Design review of an antibody Fv against the KH-like domain of GTPase Der

The target is the KH-like domain of GTPase Der from Hahella chejuensis.

Target sequence: AKWSTNQLTTLLEDAVSQHQPPMVNGRRIKLRYAHQGGSNPPLIIVHGNQTDALPNSYKRYLENTFRKVLKVVGTPIRFEFRSGE

Starting Fv, numbered sequentially along each chain: VH: QVQLVQSGAEVKKPGASVKVSCKAFGYTFDDFTIHWVRQAPGQGLEWVGWIIPGFGYTRYAQKFQGRVTMTRDTSISTAYMELSRLRSDDTAVYYCARGKNIYSVSALGYWGQGTMVTVSS VL: DIQMTQSPSSVSASVGDRVTIACQASQSIGDELNWYQQRPGKAPQLLIYKASTLQSGVPSRFSGSGSGTDFTLTINSLQPEDFATYYCQQSFSSPITFGGGTKLEIK

Backbone model:
Amino acid sequence: AKWSTNQLTTLLEDAVSQHQPPMVNGRRIKLRYAHQGGSNPPLIIVHGNQTDALPNSYKRYLENTFRKVLKVVGTPIRFEFRSGE
Amino acid sequence: QVQLVQSGAEVKKPGASVKVSCKAFGYTFDDFTIHWVRQAPGQGLEWVGWIIPGFGYTRYAQKFQGRVTMTRDTSISTAYMELSRLRSDDTAVYYCARGKNIYSVSALGYWGQGTMVTVSS
Amino acid sequence: DIQMTQSPSSVSASVGDRVTIACQASQSIGDELNWYQQRPGKAPQLLIYKASTLQSGVPSRFSGSGSGTDFTLTINSLQPEDFATYYCQQSFSSPITFGGGTKLEIK
């Protein structure tokens, strides 16, 4: 499967609007955009600030949201969370 | 240039359904969320919901859950909003809108001209 | 749901005046606050997004400020075309919500 950055970012915005990332060290974690970084298996890369501080429960929430909408049956989808650029 | 063009005014009786269309021009339709916002005469703006056209994925304001269905036809770059079991307080202008860019999807930079839906006995 | 409270609900002013419109969110929304202008009979138009960034084509007499819960739209040197209704809107959390509007009338 192949998804554009625009498609994945709109899905990220939907997920964030339903359940905002927490504040850590007095700053809200902001997730800026998502893109596909690979296809065998699919890799979704989420960019933001302070992503190394995201709780595992929030990461799991995002992953479950993406898996539900992207509907990739029988193939794992991998996720990475990157800070900065 | 981005443009959203909506279907014409509708007059309906209570209990009926209405389906409003919103045809998009000037951008890749599948890439941007389409919002629906309504405004009753003399009143403020009320968000109805959104659709992500690339996935057909929707979110509705709780008030409309169970009565609204948002769909799209990607082959003609058109979004639809259907509201059922109409009541007189559903009388409003219904707008479709798109975010200004992919990083500001809910800062509504582009609006359709609006579709007046009148519900009267 | 995040409630957005605008004040005043209407204001009467003269050409050349400075007008300030307030918007308060029921919880912190960071900078996720947008402002719209709606002229009679027309669709709303985006003026300001992210609390303080002017949309392309918007005159510099418009400015926005604030973060968290308290936000302000300021119009310096009011012009005849500025007589309209102004709405704030949070884009932080679904459902997307708007303030009740501020009608700006010519004195």
């Amino acid at each position: 499967a192949k998804w554009s950055t625009n498609q994945l970012t709109t899905l990220l915005e939907d997920a964030v609007s339903q359940h905002q990332p927490p504040m850590v060290n007095g700053r809200r974690i902001k997730l800026r955009y998502a893109h596909q970084g690979g296809s065998n298996p699919p890799l979704i890369i989420v960019h933001g600030n302070q992503t190394d501080a995201l709780p595992n429960s929030y990461k799991r929430y995002l992953e479950n949201t993406f898996r539900k909408v992207l509907k990739v049956v029988g193939t794992p989808i991998r996720f990475e969370f990157r800070s900065g650029e | 240039q981005v443009q959203l063009v909506q279907s014409g005014a509708e007059v309906k009786k209570p209990g009926a359904s209405v389906k409003v269309s919103c045809k998009a021009f000037g951008y890749t339709f599948d890439d941007f969320t389409i919002h629906w916002v309504r405004q009753a005469p003399g009143q403020g703006l009320e968000w109805v919901g959104w659709i992500i056209p690339g996935f057909g994925y929707t979110r509705y304001a709780q008030k409309f859950q169970g009565r609204v269905t948002m769909t799209r036809d990607t082959s003609i770059s058109t979004a639809y909003m259907e509201l059922s079991r109409l009541r007189s307080d559903d009388t409003a202008v219904y707008y479709c809108a798109r975010g200004k860019n992919i990083y500001s999807v809910s800062a509504l930079g582009y609006w359709g001209q609006g579709t007046m839906v009148t519900v009267s006995s | 749901d995040i409630q957005m409270t605008q004040s005043p609900s209407s204001v009467s002013a003269s050409v050349g005046d400075r007008v300030t419109i307030a918007c308060q969110a029921s919880q912190s929304i960071g900078d996720e606050l947008n402002w719209y202008q709606q002229r009679p009979g027309k669709a709303p138009q985006l003026l300001i997004y992210k609390a303080s960034t002017l949309q392309s084509g918007v005159p510099s007499r418009f400015s926005g400020s604030g973060s968290g819960t308290d936000f302000t739209l300021t119009i310096n040197s009011l012009q005849p075309e500025d007589f309209a209704t102004y709405y704030c809107q949070q884009s932080f959390s679904s459902p997307i919500t708007f303030g009740g509007g501020t009608k700006l009338e010519i004195k």

All structures and binding outcomes here are computed predictions, and none has been checked by experiment.

Mutant 1. The replacements are I to E at position 102, V to T at 105 and S to R at 106, all in VH CDR3. Their predicted effect is probably to weaken binding. VH E102 rests against target N6 as isoleucine does, while VH T105 and R106 add hydrogen bonds to target E13 and S17. Those gains do not explain a decline, though VH R59 now sits near target K68, a possible repulsion. The starting design remains the baseline.

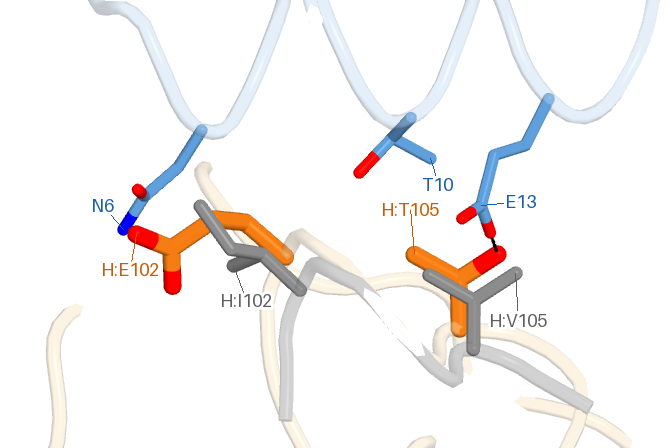
VH V to T at 105 and I to E at 102, with old side chains gray, new ones orange, and target N6, T10 and E13 blue. These views use one predicted model apiece and draw its polar contacts as dashes; only those that persist from model to model count as bonds in the text.

Mutant 2. VH CDR3 takes I to E at position 102, Y to R at 103 and V to T at 105. This mutant is predicted to bind better. VH E102 goes beyond simple contact to hydrogen bond with the backbone of target T5 and N6, plausibly because a carboxylate suits the start of a helix. VH R103 and T105 add hydrogen bonds to target Y33 and E13. The credit cannot be divided, and all three enter the baseline.

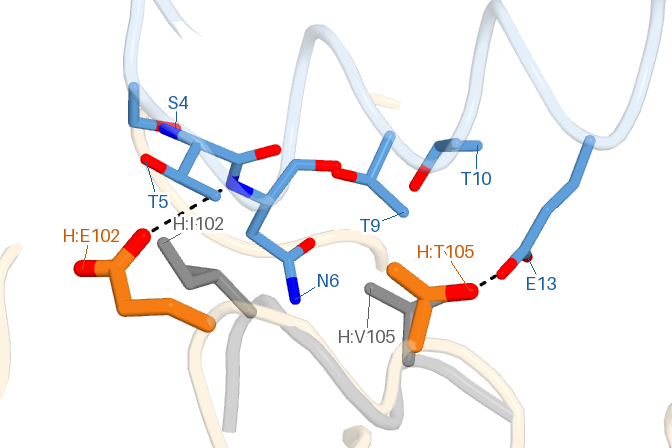
VH I to E at 102 and V to T at 105 near target T5, N6, T9 and E13, with the old binder laid onto the new pose.

Mutant 3. After W to K at position 50, Y to A at 57 and R to K at 59 in VH CDR2, the Fv is expected to bind about as before. VH K50 forms a salt bridge with target D14, but VH K59 loses the one arginine makes there. VH A57 gives up most of the ring's contact with target L11 and V69. Gain and losses may cancel, and the baseline stands.

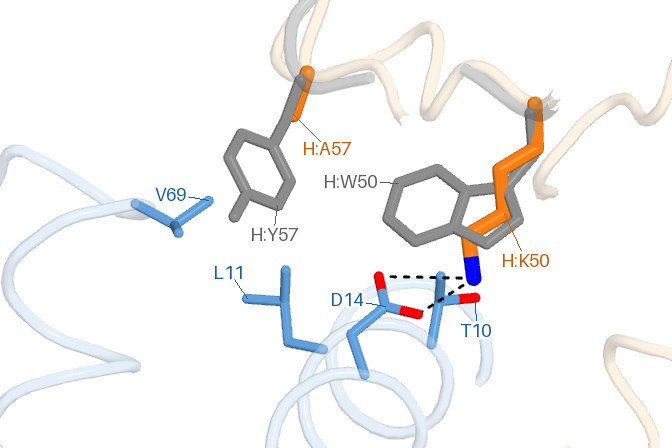
VH W to K at 50 and Y to A at 57, with target T10, L11, D14 and V69.

Mutant 4. For D to N at position 31 in VL CDR1, with S to T at 93 and 94 in VL CDR3, the computed binding outlook is neutral. VL N31 forfeits a salt bridge to target K30. VL T93 gains a hydrogen bond to target S17, and VL T94 keeps its backbone bond to that residue. The salt bridge appears dispensable or compensated. The baseline is unchanged.

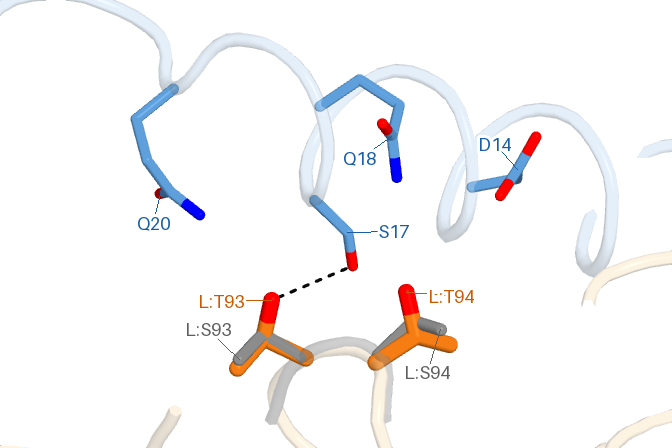
VL S to T at 93 and 94, with target D14, S17, Q18 and Q20.

Mutant 5. If VH takes D to N at position 31 in CDR1, plus E to H at 102 and T to H at 105 in CDR3, predicted binding falls sharply. VH H102 still reaches target N6 but loses the bonds to the backbone of target T5 and N6. VH N31 leaves target S4, and nearby VH backbone bonds to target N6 and Q7 disappear. VH H105 trades contact with target N6 and T9 for a bond to target Q20. The two rings may displace the loop along the helix. Nothing is kept.

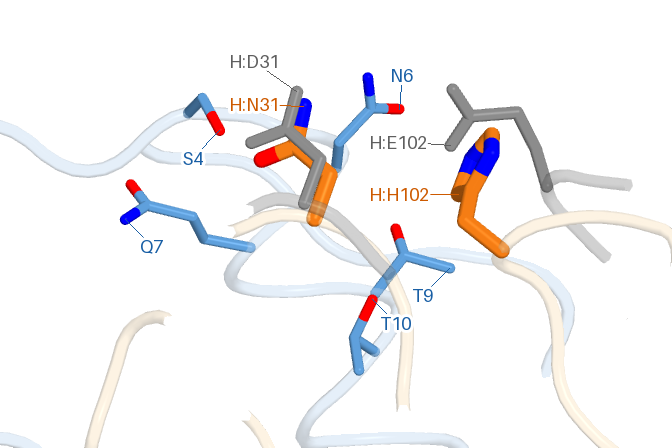
VH E to H at 102 and D to N at 31 near target S4, N6, Q7 and T10, with the old binder laid onto the new pose.

Mutant 6. VH CDR3 takes N to G at position 101 and E to P at 102, and VL CDR1 takes G to D at 30. The modelled grip is tighter than before. Both VH positions surrender their hydrogen bonds, and proline instead lies against target N6, T9 and T10. VL D30 forms salt bridges with target R28 and K30, where glycine has no lasting contact. Charge pairing and a snugger loop may both contribute. All three join the baseline.

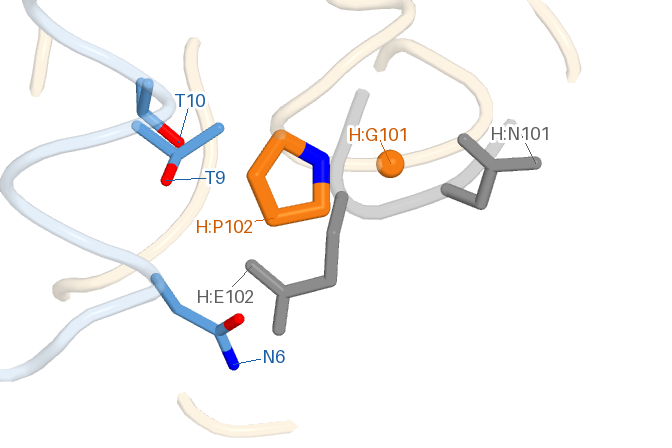
VH E to P at 102 and N to G at 101 near target N6, T9 and T10, with the old binder laid onto the new pose.

Mutant 7. The VH replacements are D to Y at position 31, R to L at 59 and T to H at 105. Their predicted effect is to weaken binding. VH Y31 spreads over target S4, N6 and Q7 but loses the hydrogen bond to N6. VH L59 still touches target Q18. VH H105 bonds with target E13 and D14, while VH P102 lifts off target N6 and T9. Histidine may again be too bulky, although it is not tested alone. The baseline holds.

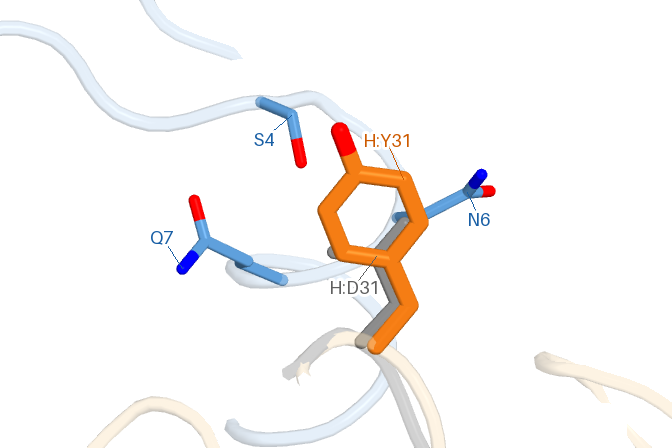
VH D to Y at 31, with target S4, N6 and Q7.

Mutant 8. With only D to S at position 31 of VH, the mutant is predicted to bind about the same. Serine loses the hydrogen bond to target N6 but stays against that residue and keeps the backbone bond to target T10. The carboxylate therefore seems to add little. The baseline retains aspartate.

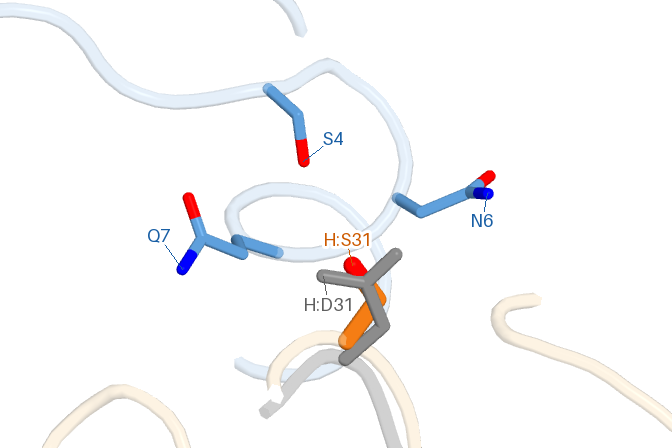
VH D to S at 31, with target S4, N6 and Q7.

Mutant 9. After W to K at position 50 of VH, the Fv is expected to bind more tightly. Tryptophan merely leans on target D14, whereas lysine forms a salt bridge with it, and a positive charge is a natural partner for this acidic stretch of helix. The isolated gain suggests that the accompanying replacements in mutant 3 mask a benefit, though the baseline there also differs. VH K50 is carried forward.

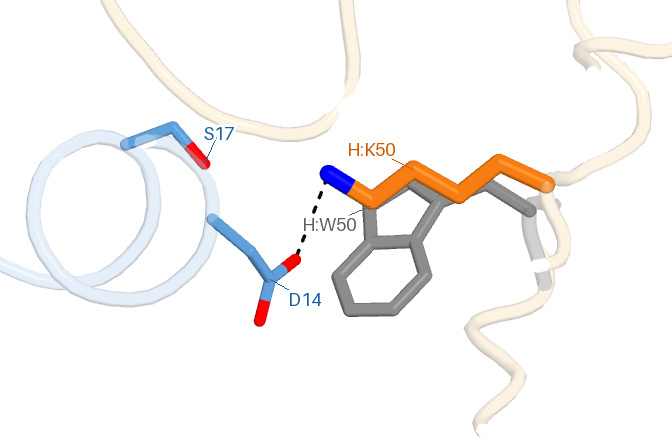
VH W to K at 50, with target D14 and S17.

Mutant 10. For T to P at position 33, F to L at 55 and T to V at 105, one in each VH CDR, the computed binding outlook is negative. VH P33 sits more firmly on target T10, but VH L55 loses target V69 from the hydrophobic patch that phenylalanine covers. VH V105 lacks the hydroxyl that bonds to target E13. Either loss could matter, and the baseline stays.

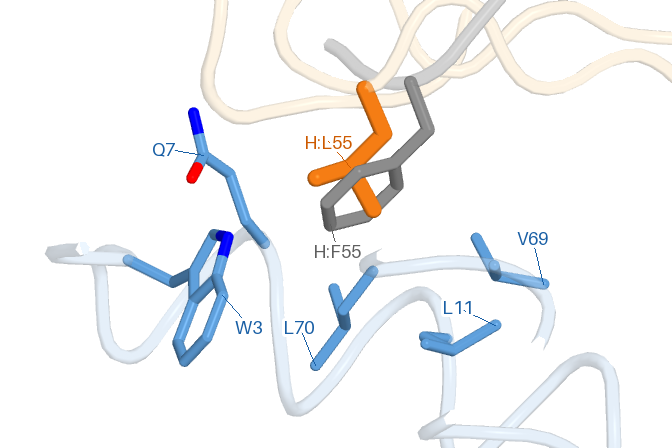
VH F to L at 55, with target W3, Q7, L11, V69 and L70.

Mutant 11. If VH takes K to H at position 50 and R to T at 103, and VL takes S to L at 93, predicted binding stays roughly flat. VH H50 holds target D14 by a hydrogen bond in place of the salt bridge. VH T103 loses target Y33 but removes a positive charge beside target R32, and VL L93 gains contact with target Q20. These shifts may balance out. None is kept.

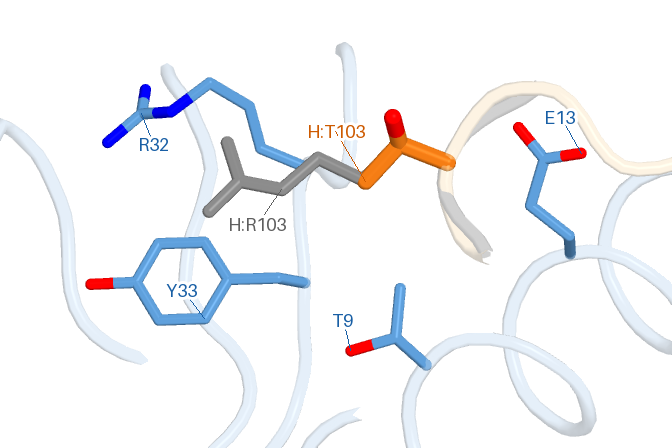
VH R to T at 103, with target T9, E13, R32 and Y33.

Mutant 12. With T to V at position 105 of VH, plus S to L at 94 and P to L at 95 of VL, the modelled grip is looser than before. VH V105 and VL L94 stay in contact but lose hydrogen bonds to target E13 and Q18, respectively. Neither residue at VL 95 engages the target consistently. The missing hydroxyls are a plausible cause, as is a loop no longer stiffened by proline. The baseline stands.

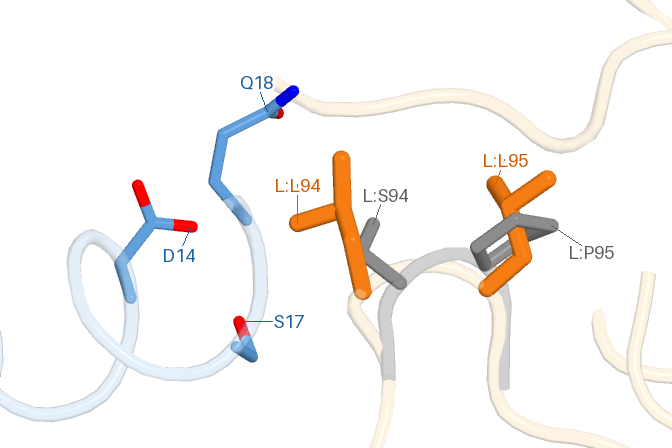
VL S to L at 94 and P to L at 95, with target D14, S17 and Q18.

Mutant 13. The replacements are R to K at position 59 of VH, with F to S at 92 and S to T at 93 of VL. Their predicted effect is to weaken binding slightly. VH K59 again fails to keep the salt bridge to target D14. VL S92 retains the backbone bond to target Q20 but loses the ring's contact with target Q20 and R28, and VL 93 remains peripheral. New hydrogen bonds from VH Y57 to target D14 and Q18 may soften the cost. The baseline is unchanged.

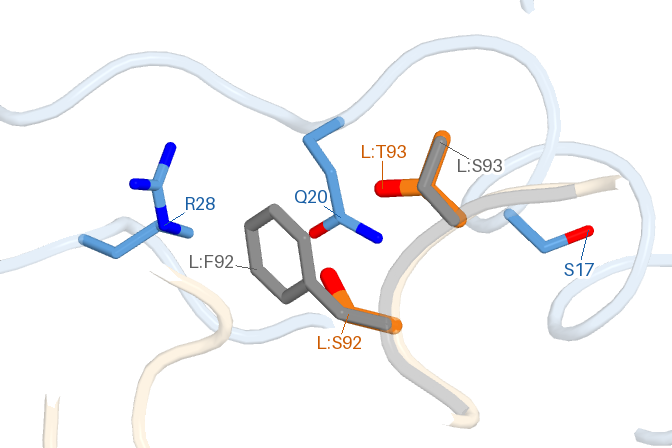
VL F to S at 92 and S to T at 93, with target S17, Q20 and R28.

Mutant 14. VH takes Y to V at position 57 and R to Y at 59, and VL takes D to Y at 30. This mutant is predicted to bind about the same. VH V57 still meets target V69, and VH Y59 swaps the salt bridge to target D14 for a hydrogen bond. VL Y30 loses both salt bridges but lies against target M23 and R28, while VL E32 pairs with that arginine, perhaps in compensation. The baseline holds.

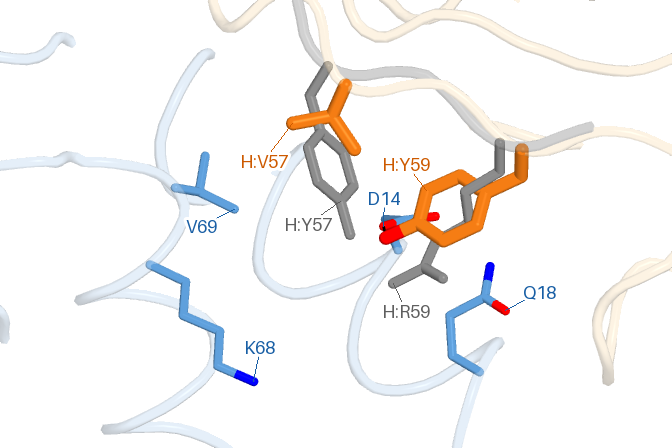
VH R to Y at 59 and Y to V at 57, with target D14, Q18, K68 and V69.

Mutant 15. After D to H at position 31, K to E at 50 and P to R at 102 in VH, the Fv is expected to bind more loosely. VH H31 reproduces the contacts of aspartate, while VH R102 keeps target T9 but loses target N6. VH E50 puts a negative charge beside target D14 in place of a salt bridge. That repulsion is the likeliest cause, though it is not isolated. Nothing is carried forward.

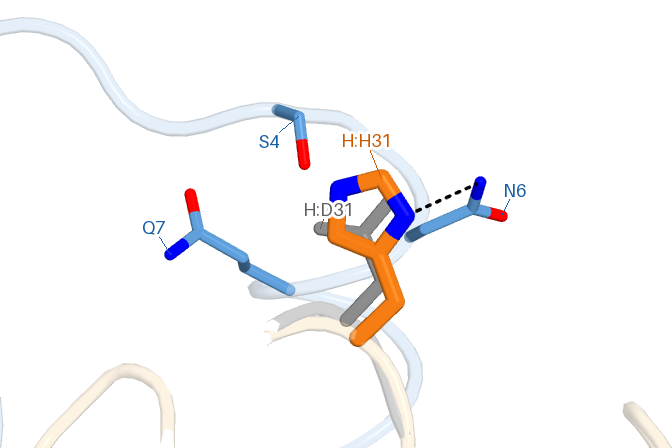
VH D to H at 31, with target S4, N6 and Q7.

Mutant 16. For R to V at position 103 of VH, the computed binding outlook is neutral. Valine keeps contact with target T9, loses target Y33 and removes the like charge near target R32. Less contact may be offset by less repulsion, or by new backbone bonds from VH S104 and T105 to target E13. The baseline keeps arginine.

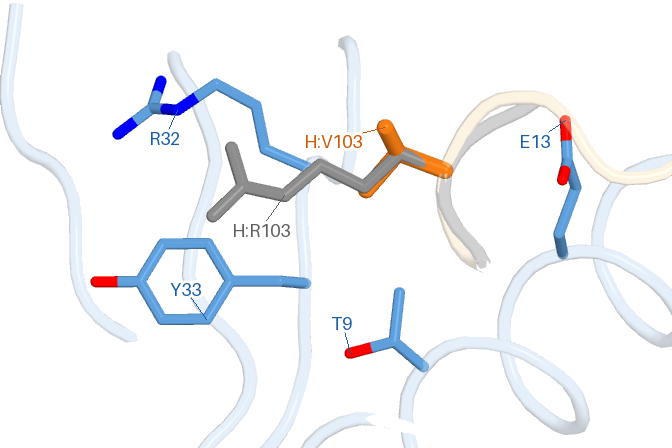
VH R to V at 103, with target T9, E13, R32 and Y33.

Mutant 17. If VH takes R to M at position 103, predicted binding stays about level. Methionine leaves target Y33 and lies across target T9, L12, E13, V16 and R32 with no charge conflict. The contacts do not explain why this broader fit brings no gain. The baseline stays as it is.

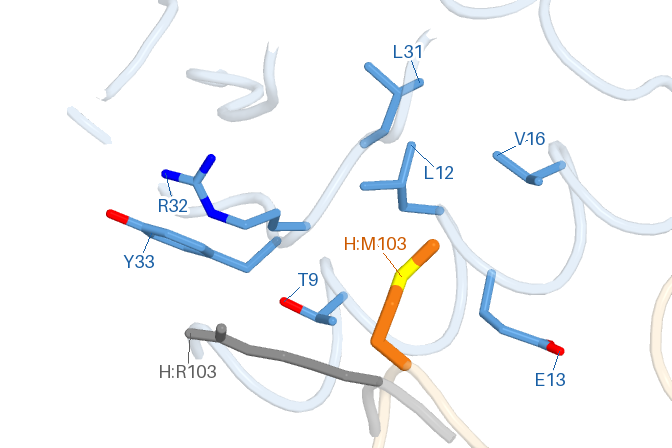
VH R to M at 103, with target T9, L12, E13, V16, R32 and Y33.

The best design overall is mutant 9, which has a confidently modelled interface and is predicted to bind far better than the start. It carries VH K50, G101, P102, R103 and T105, together with VL D30.

Final Fv: VH: QVQLVQSGAEVKKPGASVKVSCKAFGYTFDDFTIHWVRQAPGQGLEWVGKIIPGFGYTRYAQKFQGRVTMTRDTSISTAYMELSRLRSDDTAVYYCARGKGPRSTSALGYWGQGTMVTVSS VL: DIQMTQSPSSVSASVGDRVTIACQASQSIDDELNWYQQRPGKAPQLLIYKASTLQSGVPSRFSGSGSGTDFTLTINSLQPEDFATYYCQQSFSSPITFGGGTKLEIK

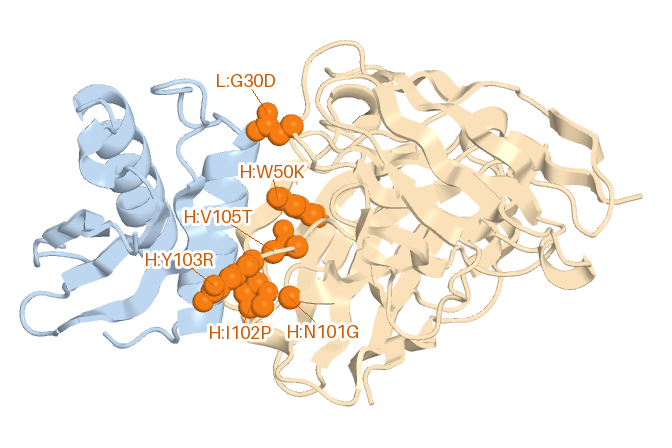
The whole final complex, with the target pale blue, the Fv pale orange and the side chains that differ from the start as orange spheres.

The predictions favor a binder that follows the target helix from N6 to Q18 and gives its acidic residues polar partners. The clearest single gain is lysine at VH 50, facing target D14. Arginine at VH 59 pairs with the same aspartate, and hydrogen-bond donors at either position (histidine at 50, tyrosine at 59) are tolerated in combination. Evidence from grouped replacements favors threonine at VH 105 for target E13, glycine and proline at VH 101 and 102 near the start of the helix, and aspartate at VL 30 for target R28 and K30.

The predictions also lean toward keeping phenylalanine at VH 55 over target L11, V69 and L70, phenylalanine at VL 92 against target Q20 and R28, and serine at VL 94 beside target S17 and Q18. VH 103 accepts varied side chains, and VH 31 accepts serine. The choices to avoid, each seen only alongside other replacements, are an acid at VH 50, histidine or valine at VH 105, smaller side chains at VH 55 or VL 92, and leucines at VL 94 and 95.